The target is subunit D of the V-type proton ATPase, part of the central rotor of this proton pump. Its site is a long, mostly helical surface where hydrophobic patches lie among charged side chains, many of them arginines.

Target sequence: MSGKDRIEIFPSRMAQTIMKARLKGAQTGRNLLKKKSDALTLRFRQILKKIIETSFVTLDEAIKITNRRVNAIEHVIIPRIERTLAYIITELDEREREEFYRLKKIQEKKKILKEKSEKDLEQRRAAGEVLEPANLLAEEKDEDLLFE

The starting design is a 77-residue, three-helix minibinder: GFEEMFKESEAMRKKLRKIAKETKNPDVKQLAEELVLVLEYGDILTKIYANLENNDNYDEKMEELEEILEEMDKLSQ

In silico complex, binder last:
């Protein structure tokens, strides 16, 4: 079931790191299983040359089962992990773009609020009113939101 | 979706253990014993990587894989 068959996981940097490690682990496991299967096939064929044994049909079937397992991991499991990793990467990229625009919108709102406060202060001075010092000290202090 | 493969593997491992016990040929015995371990390795590998949504048992299953690899190495010596 290609195309939609990916692992349901919340996309995060941690999920990306874990899924990359799991993909490597699955590939390593598949490669080792294939290596063992090939070695057993060679040994089986060398035994066939030397003797006749009634169990050889069963041994041949066991080797075939092992190779089918290699194929299932390579063609079903590994592609599913690859699609999941691609999904996570795409979602992280999209979230970074959304956060960038969100921070840009916050910066614009702070600029508008600062201009509005200065205009209101000027209107109160023209009317001859006494201003509360706390209103003059209410500046936006969180500049860390603008750095990253 | 791999339940049929696991049942097939279990049935084959039983046949292989019987061959290993009954055979008079030491090369056939070693081959049958190693095939049991390879089938177990393939089953555990499949269980781990077919169900990554549930990572609760990942470390336990990875340790089990390492134990099987150690047993395979002993048979090759």
């Amino acid at each position: 079931m290609s195309g939609k068959d990916r692992i349901e996981i919340f996309p995060s940097r941690m999920a990306q790191t874990i899924m990359k490690a799991r993909l490597k682990g699955a590939q390593t496991g598949r490669n080792l299983l294939k290596k063992k299967s090939d070695a057993l096939t060679l040994r089986f064929r060398q035994i066939l040359k030397k003797i006749i044994e009634t169990s050889f049909v069963t041994l041949d079937e066991a080797i075939k089962i092992t190779n089918r397992r290699v194929n299932a991991i390579e063609h079903v499991i590994i592609p599913r992990i690859e699609r999941t990793l691609a999904y996570i990467i795409t979602e992280l990229d999209e979230r970074e773009r959304e956060e960038f625009y969100r921070l840009k919108k916050i910066q614009e709102k702070k600029k508008i609020l600062k201009e509005k406060s200065e205009k209101d202060l000027e209107q109160r001075r023209a009317a001859g009113e006494v201003l509360e010092p706390a209103n003059l000290l209410a500046e936006e202090k969180d500049e860390d939101l603008l750095f990253e | 979706g791999f339940e049929e493969m696991f049942k097939e593997s279990e049935a084959m491992r039983k046949k292989l253990r019987k061959i290993a016990k009954e055979t008079k040929n030491p090369d056939v015995k070693q081959l049958a014993e190693e095939l049991v371990l390879v089938l177990e390795y393939g089953d555990i590998l499949t269980k781990i990587y077919a169900n990554l949504e549930n990572n609760d048992n990942y470390d336990e299953k990875m340790e089990e894989l390492e134990e099987i690899l150690e047993e395979m190495d002993k048979l090759s010596q």

All structures and outcomes here are computed predictions, not measurements. Each variant mutates the parent sequence, meaning the best binder so far.

## Position 57

Is p.Asn57Gly predicted to improve binding, or is it a liability?

Neither; it's neutral, and the parent sequence stays. This loop position makes no lasting target contact as either residue. Neighboring binder Tyr58 gains a hydrogen bond to target Arg22, without evident benefit.

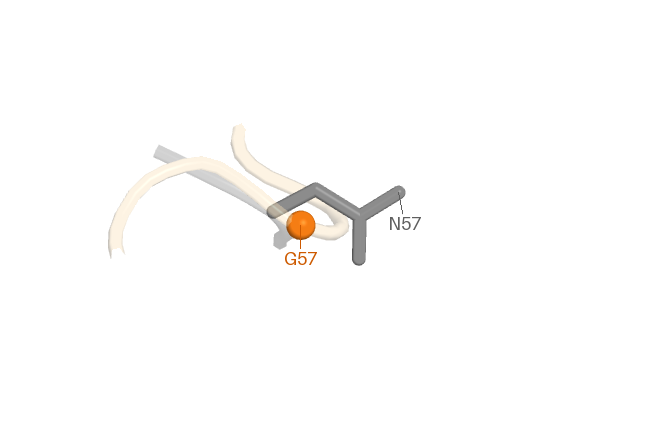
In p.Asn57Gly, the old side chain is gray and the new orange; target residues, blue in close-ups, are too distant to appear. The close-ups each come from a single predicted structure, whose polar contacts are dashed; only those that persist from model to model count as bonds in the text.

## Position 5

Is p.Met5Tyr a predicted gain, loss, or neutral for binding?

Neutral, so it is not kept. In helix 1, methionine touches target Arg69 and Ala72 and forms a backbone hydrogen bond with that arginine. Tyrosine retains only the Arg69 packing, suggesting the rest is dispensable.

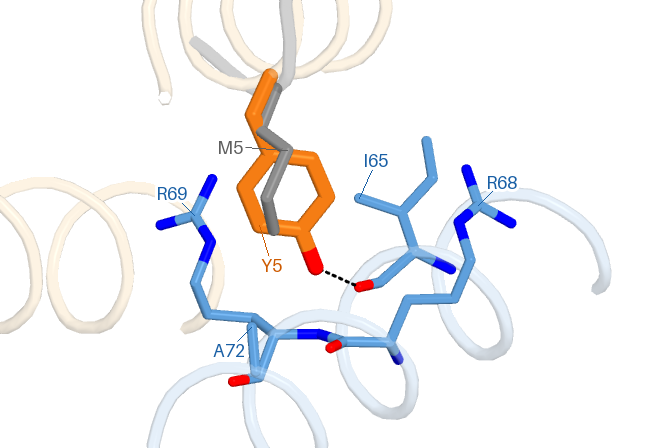
The p.Met5Tyr mutation with target Ile65, Arg68, Arg69 and Ala72.

## Positions 39 and 42

Is the variant with p.Leu39Phe and p.Gly42Leu expected to keep, gain or lose binding?

Likely to keep it; neither mutation is adopted. In helix 2, Phe39 adds target Ala62 to the existing Ile65 contact. Leu42 preserves glycine's backbone hydrogen bond to target Arg69 and rests against Leu33, Thr66 and Arg69. Binder Phe2 and Met5 lose contacts, perhaps offsetting these additions.

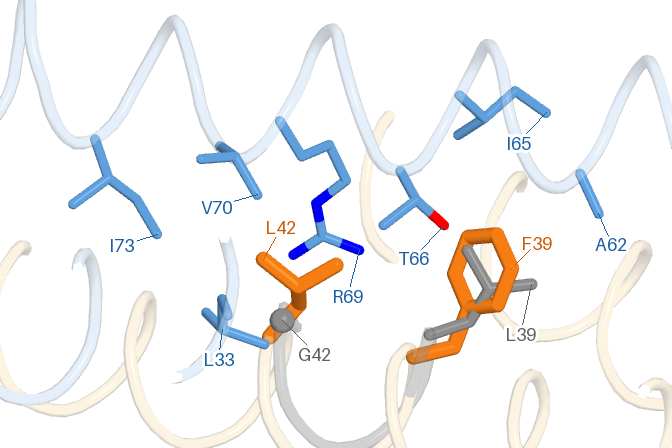
Both p.Gly42Leu and p.Leu39Phe near target Leu33, Ala62, Ile65, Thr66 and Arg69.

## Positions 46 and 55

Would p.Thr46Glu with p.Asn55Trp strengthen the binder's grip?

No, the predicted grip weakens. In helix 2, position 46 trades packing against target Ile77 for a salt bridge to Arg69, while binder Met5 and Gly42 lose their backbone hydrogen bonds to that arginine. In the loop, Trp55 lies against target Met19 and Arg22, where asparagine only grazes the latter. Either mutation could be responsible.

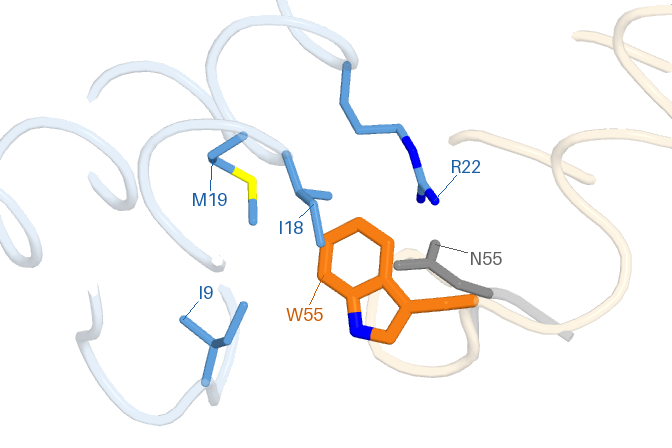
The p.Asn55Trp mutation near target Met19 and Arg22.

## Position 27

What does p.Asp27Glu do to the interaction with the target?

It tightens the predicted interaction and joins the parent sequence. This helix 2 position keeps its contact with target Ile47 and gains a salt bridge to Lys50. Glutamate's extra methylene probably brings the negative charge within reach of the lysine.

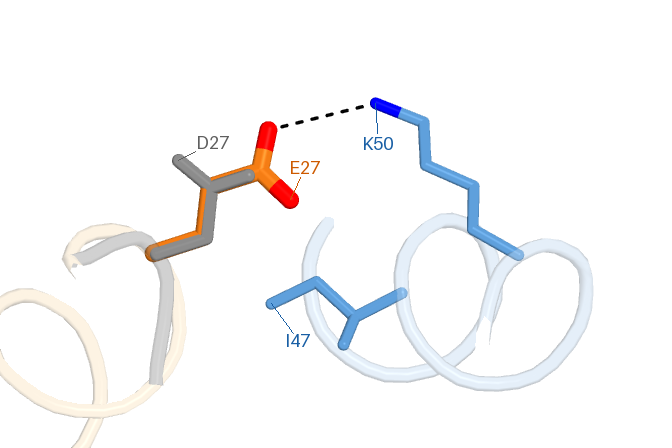
The p.Asp27Glu mutation beside target Ile47 and Lys50.

## Positions 12 and 30

Do p.Met12Gln and p.Gln30Val compromise recognition of the target?

Yes, predicted recognition suffers. In helix 1, Met12 nestles among target Thr58, Glu61, Ala62 and Ile65. Glutamine hydrogen-bonds to the Thr58 backbone but loses Glu61, and its amide may suit this partly hydrophobic patch less well. Position 30 in helix 2 only brushes target Arg43 either way, though valine's lower helix propensity could contribute.

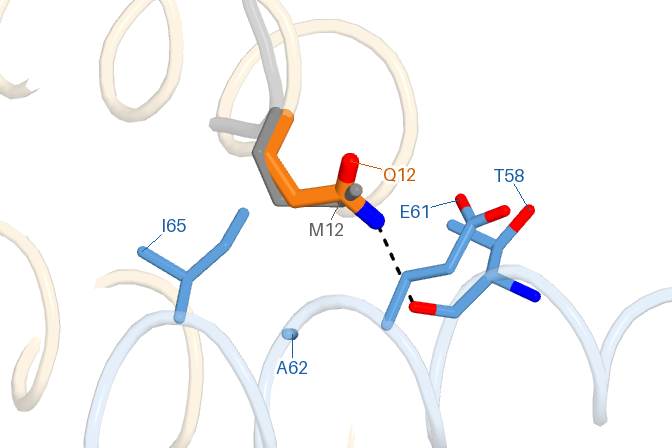
The p.Met12Gln mutation among target Thr58, Glu61, Ala62 and Ile65.

## Positions 43 and 45

Does pairing p.Asp43Ser with p.Leu45Gly improve binding, or is it a liability?

It's predicted to be a severe liability. Serine gives up the salt bridge to target Arg69, and glycine abandons leucine's packing against target Gly29 and Ile73. Glycine may also destabilize helix 2, which carries both mutations; their separate costs are unknown.

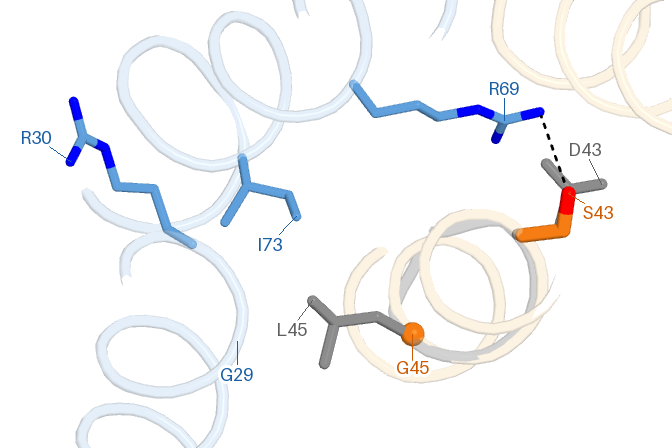
Both p.Leu45Gly and p.Asp43Ser near target Gly29, Arg69 and Ile73.

## Position 42

Does p.Gly42Tyr count as a gain, loss, or neutral for binding?

A large predicted loss. Tyrosine reaches from helix 2 to target Leu33, Arg69 and Ile73, but glycine's backbone hydrogen bond to Arg69 disappears. Nearby binder Val38 and Leu39 shift their contacts, suggesting the ring disturbs how the helix sits.

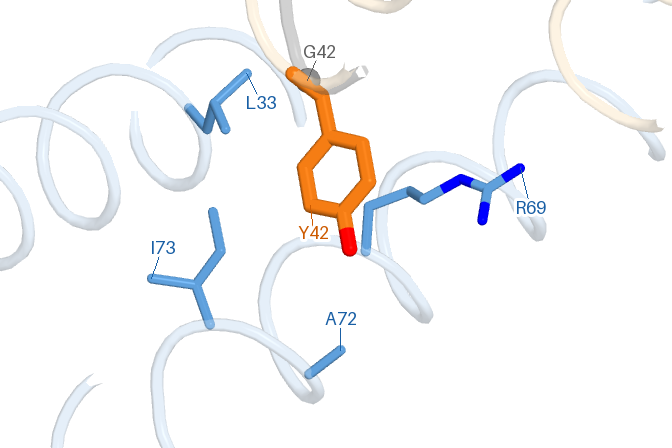
The p.Gly42Tyr mutation with target Leu33, Arg69 and Ile73.

## Position 53

Should the p.Glu53Lys variant be expected to keep, gain or lose binding?

Likely to lose binding. The binder's loop glutamate touches target Ile7 and pairs with Arg80. Lysine pairs with target Glu8 instead, and binder Leu52 slips off target Ile81. The new salt bridge apparently does not repay these losses.

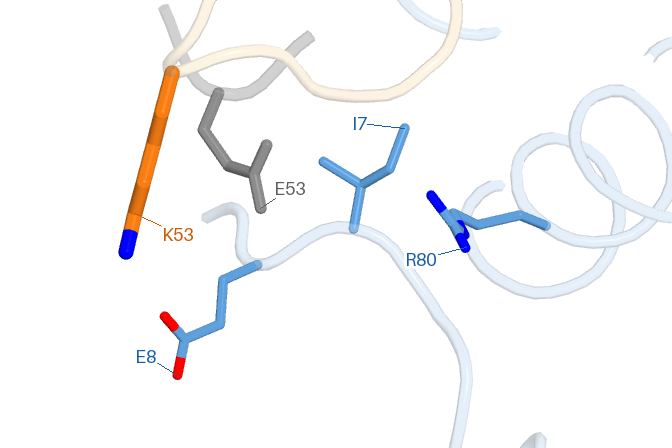
The p.Glu53Lys mutation near target Ile7, Glu8 and Arg80.

## Positions 27 and 31

Would p.Glu27Gln with p.Leu31Asn strengthen the hold on the target?

No, the modelled hold is much weaker. In helix 2, uncharged Gln27 still touches target Ile47 but loses the Lys50 salt bridge. Binder Asn31 keeps target Leu40 but loses Phe44, placing a polar group in a hydrophobic patch. Both mutations plausibly contribute.

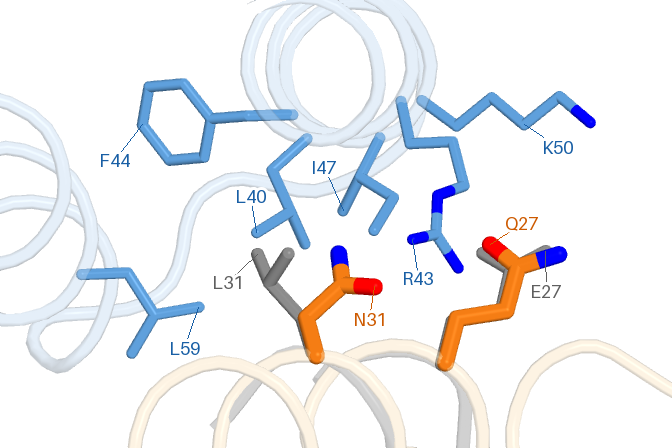
Both p.Leu31Asn and p.Glu27Gln near target Leu40, Phe44, Ile47 and Lys50.

## Position 31

How does p.Leu31Pro affect the interaction?

It greatly loosens the predicted interaction. Leucine's packing against target Leu40 and Phe44 gives way to glancing contacts. Proline lacks a backbone amide hydrogen and probably distorts helix 2, which would explain why binder Glu27 loses target Lys50, and binder Glu34 and Val38 lose target Leu40.

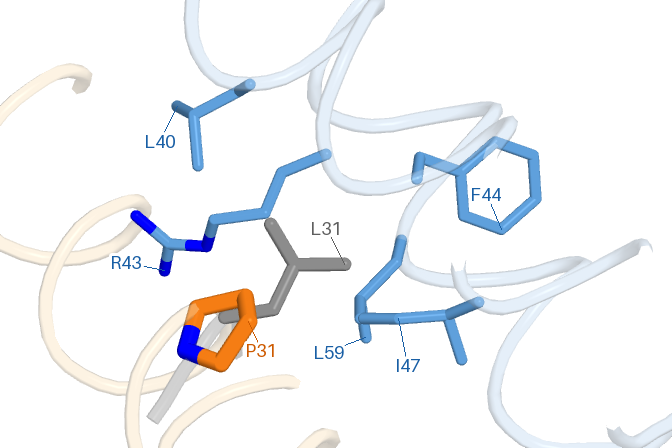
The p.Leu31Pro mutation with target Leu40, Arg43, Phe44 and Leu59.

## Positions 34 and 42

Do p.Glu34Gln and p.Gly42Ala compromise recognition of the target?

No, predicted recognition improves, and both helix 2 mutations enter the parent sequence. Gln34 stays against target Leu40 and replaces the Arg43 salt bridge with a hydrogen bond. Ala42 adds packing against target Leu33 and Arg69 while preserving the backbone hydrogen bond. Binder Tyr41 and Thr46 gain hydrogen bonds to the target's Gly29 backbone and Arg69, respectively. The new methyl may fill a small gap, but neither mutation can be credited alone.

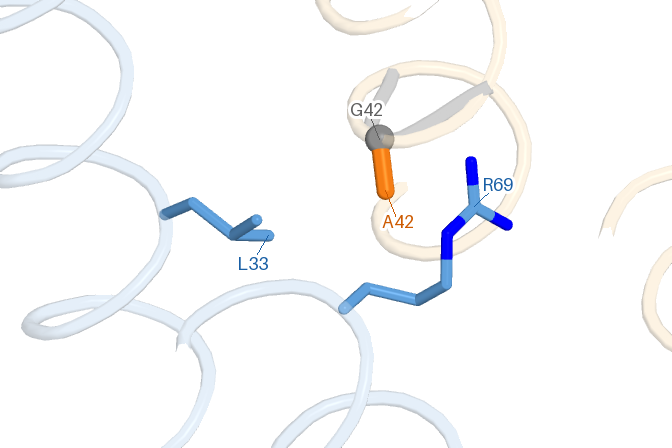
The p.Gly42Ala mutation beside target Leu33 and Arg69.

## Position 58

Does p.Tyr58Phe help binding, or is it a liability?

Neither; it's predicted to be neutral and is not kept. Either ring on helix 3 lies against target Arg22, so the hydroxyl seems to matter little.

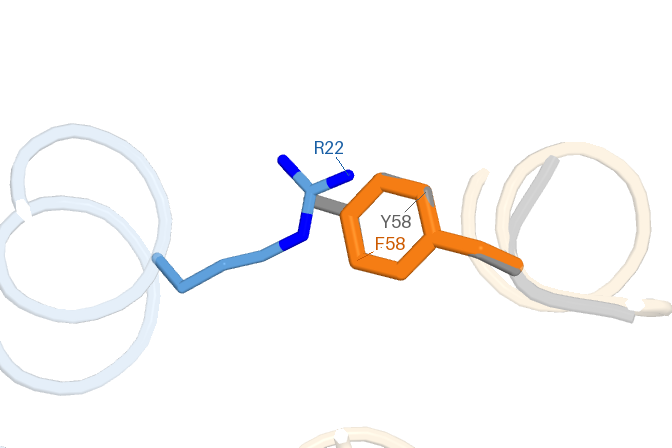
The p.Tyr58Phe mutation beside target Arg22.

## Position 30

Is p.Gln30Asn a gain, loss, or neutral for computed binding?

Neutral, and the parent sequence stands. In helix 2, glutamine now touches and hydrogen-bonds to target Arg43, whereas the shorter asparagine has no stable partner. That bond appears optional, perhaps because binder Gln34 also engages the arginine.

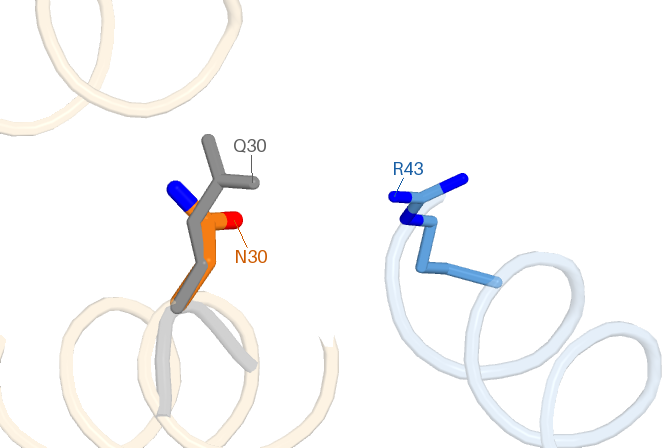
The p.Gln30Asn mutation near target Arg43.

## Position 25

Is the p.Asn25Asp variant expected to keep, gain or lose binding?

Likely to lose a great deal. This loop residue still touches target Ile51, but now puts a negative charge near target Glu53, which loses its contact with binder Val28. Since the side chain's shape hardly changes, repulsion is the likely cause.

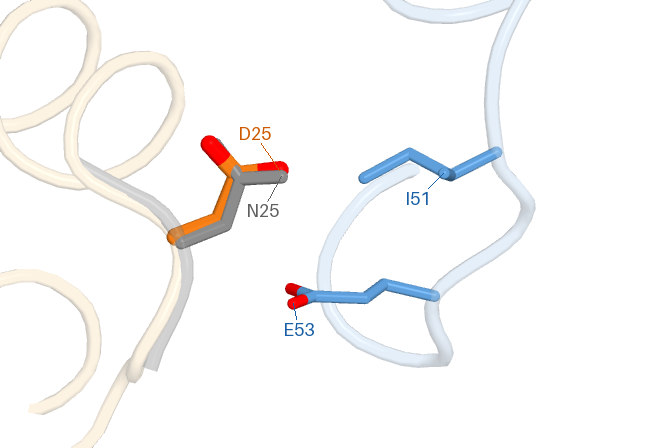
The p.Asn25Asp mutation with target Ile51 and Glu53.

## Position 49

Would p.Tyr49Val strengthen how the binder grips the target?

No, it weakens the predicted grip. Near the end of helix 2, tyrosine spans target Arg22, Gly25, Ala26 and Ile81. Valine reaches only target Ala26 and Ile77, and is probably too small to cover this broad patch.

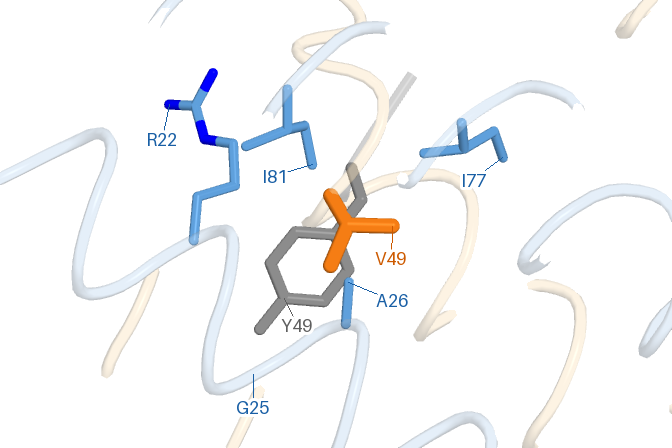
The p.Tyr49Val mutation among target Arg22, Gly25, Ala26, Ile77 and Ile81.

## Position 31

What does p.Leu31Met do to the interaction?

It loosens the modelled interaction. Leucine in helix 2 now sits against target Leu40, Phe44 and Ile47; methionine exchanges Ile47 for Arg43 and Leu59. Binder Asn25 loses target Ile51, and binder Val38 loses target Leu40. Leucine's branched shape seems to matter beyond its hydrophobicity.

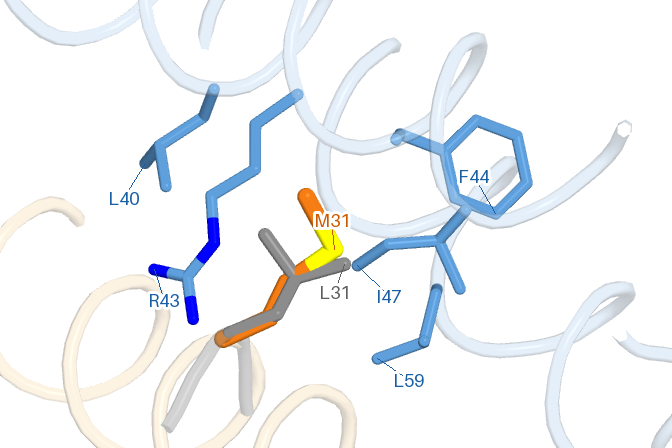
The p.Leu31Met mutation among target Leu40, Arg43, Phe44, Ile47 and Leu59.

## Position 42

Does p.Ala42Gln compromise recognition of the target?

Yes, predicted recognition is badly compromised. Like alanine, glutamine on helix 2 touches target Leu33 and Arg69, but the backbone hydrogen bond to Arg69 is lost, as with tyrosine. Leucine keeps that bond and is tolerated alongside p.Leu39Phe, so disturbed backbone geometry seems a better explanation than size alone.

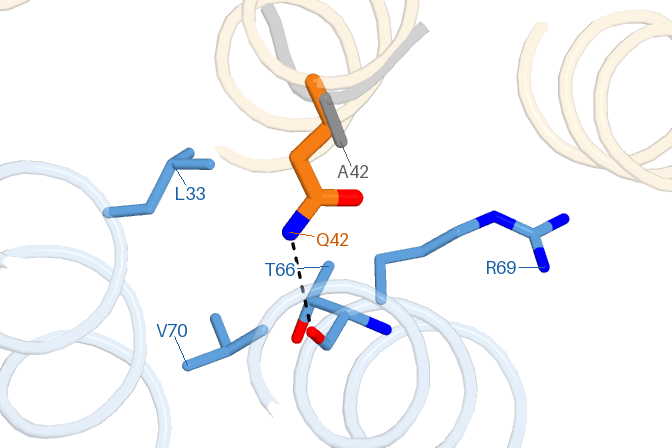
The p.Ala42Gln mutation near target Leu33, Thr66, Arg69 and Val70.

## What does this target want from a binder?

The best design carries p.Asp27Glu, p.Glu34Gln and p.Gly42Ala. It is predicted to bind far better than the starting design, with a confidently modelled interface.

Its sequence: GFEEMFKESEAMRKKLRKIAKETKNPEVKQLAEQLVLVLEYADILTKIYANLENNDNYDEKMEELEEILEEMDKLSQ

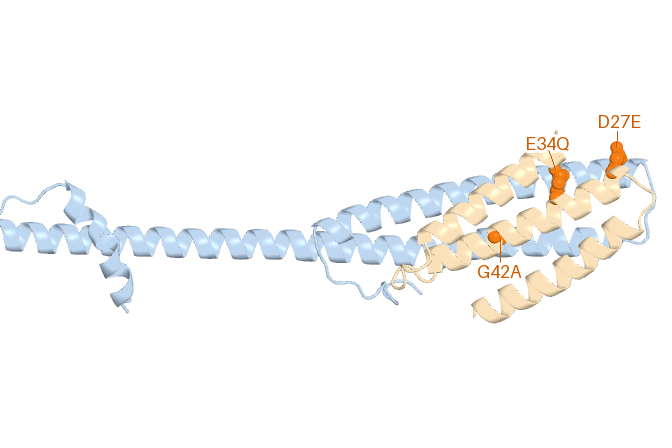
The final complex, with the target pale blue, the binder pale orange and side chains that differ from the start as orange spheres.

The predictions favor an interface carried by binder helix 2. They prefer leucine at 31 against target Leu40 and Phe44, a broad ring such as tyrosine at 49, and glutamate at 27 to reach target Lys50. Position 42 appears to need a residue that preserves its backbone hydrogen bond to target Arg69; alanine, paired with binder Gln34, fares best.

The predictions also favor keeping binder Asn25 and Glu53 in the loops. Binder Met12, Asp43, Leu45 and Thr46 look worth retaining too, though that evidence comes only from paired mutations. Binder positions 5, 30, 57 and 58 tolerate the single mutations tried.

On the binder, the predictions argue against a negative charge at 25, lysine at 53, valine at 49, tyrosine or glutamine at 42, and proline, methionine or probably a polar residue at 31. Extra contacts seem to help only when they leave the surrounding fit largely intact.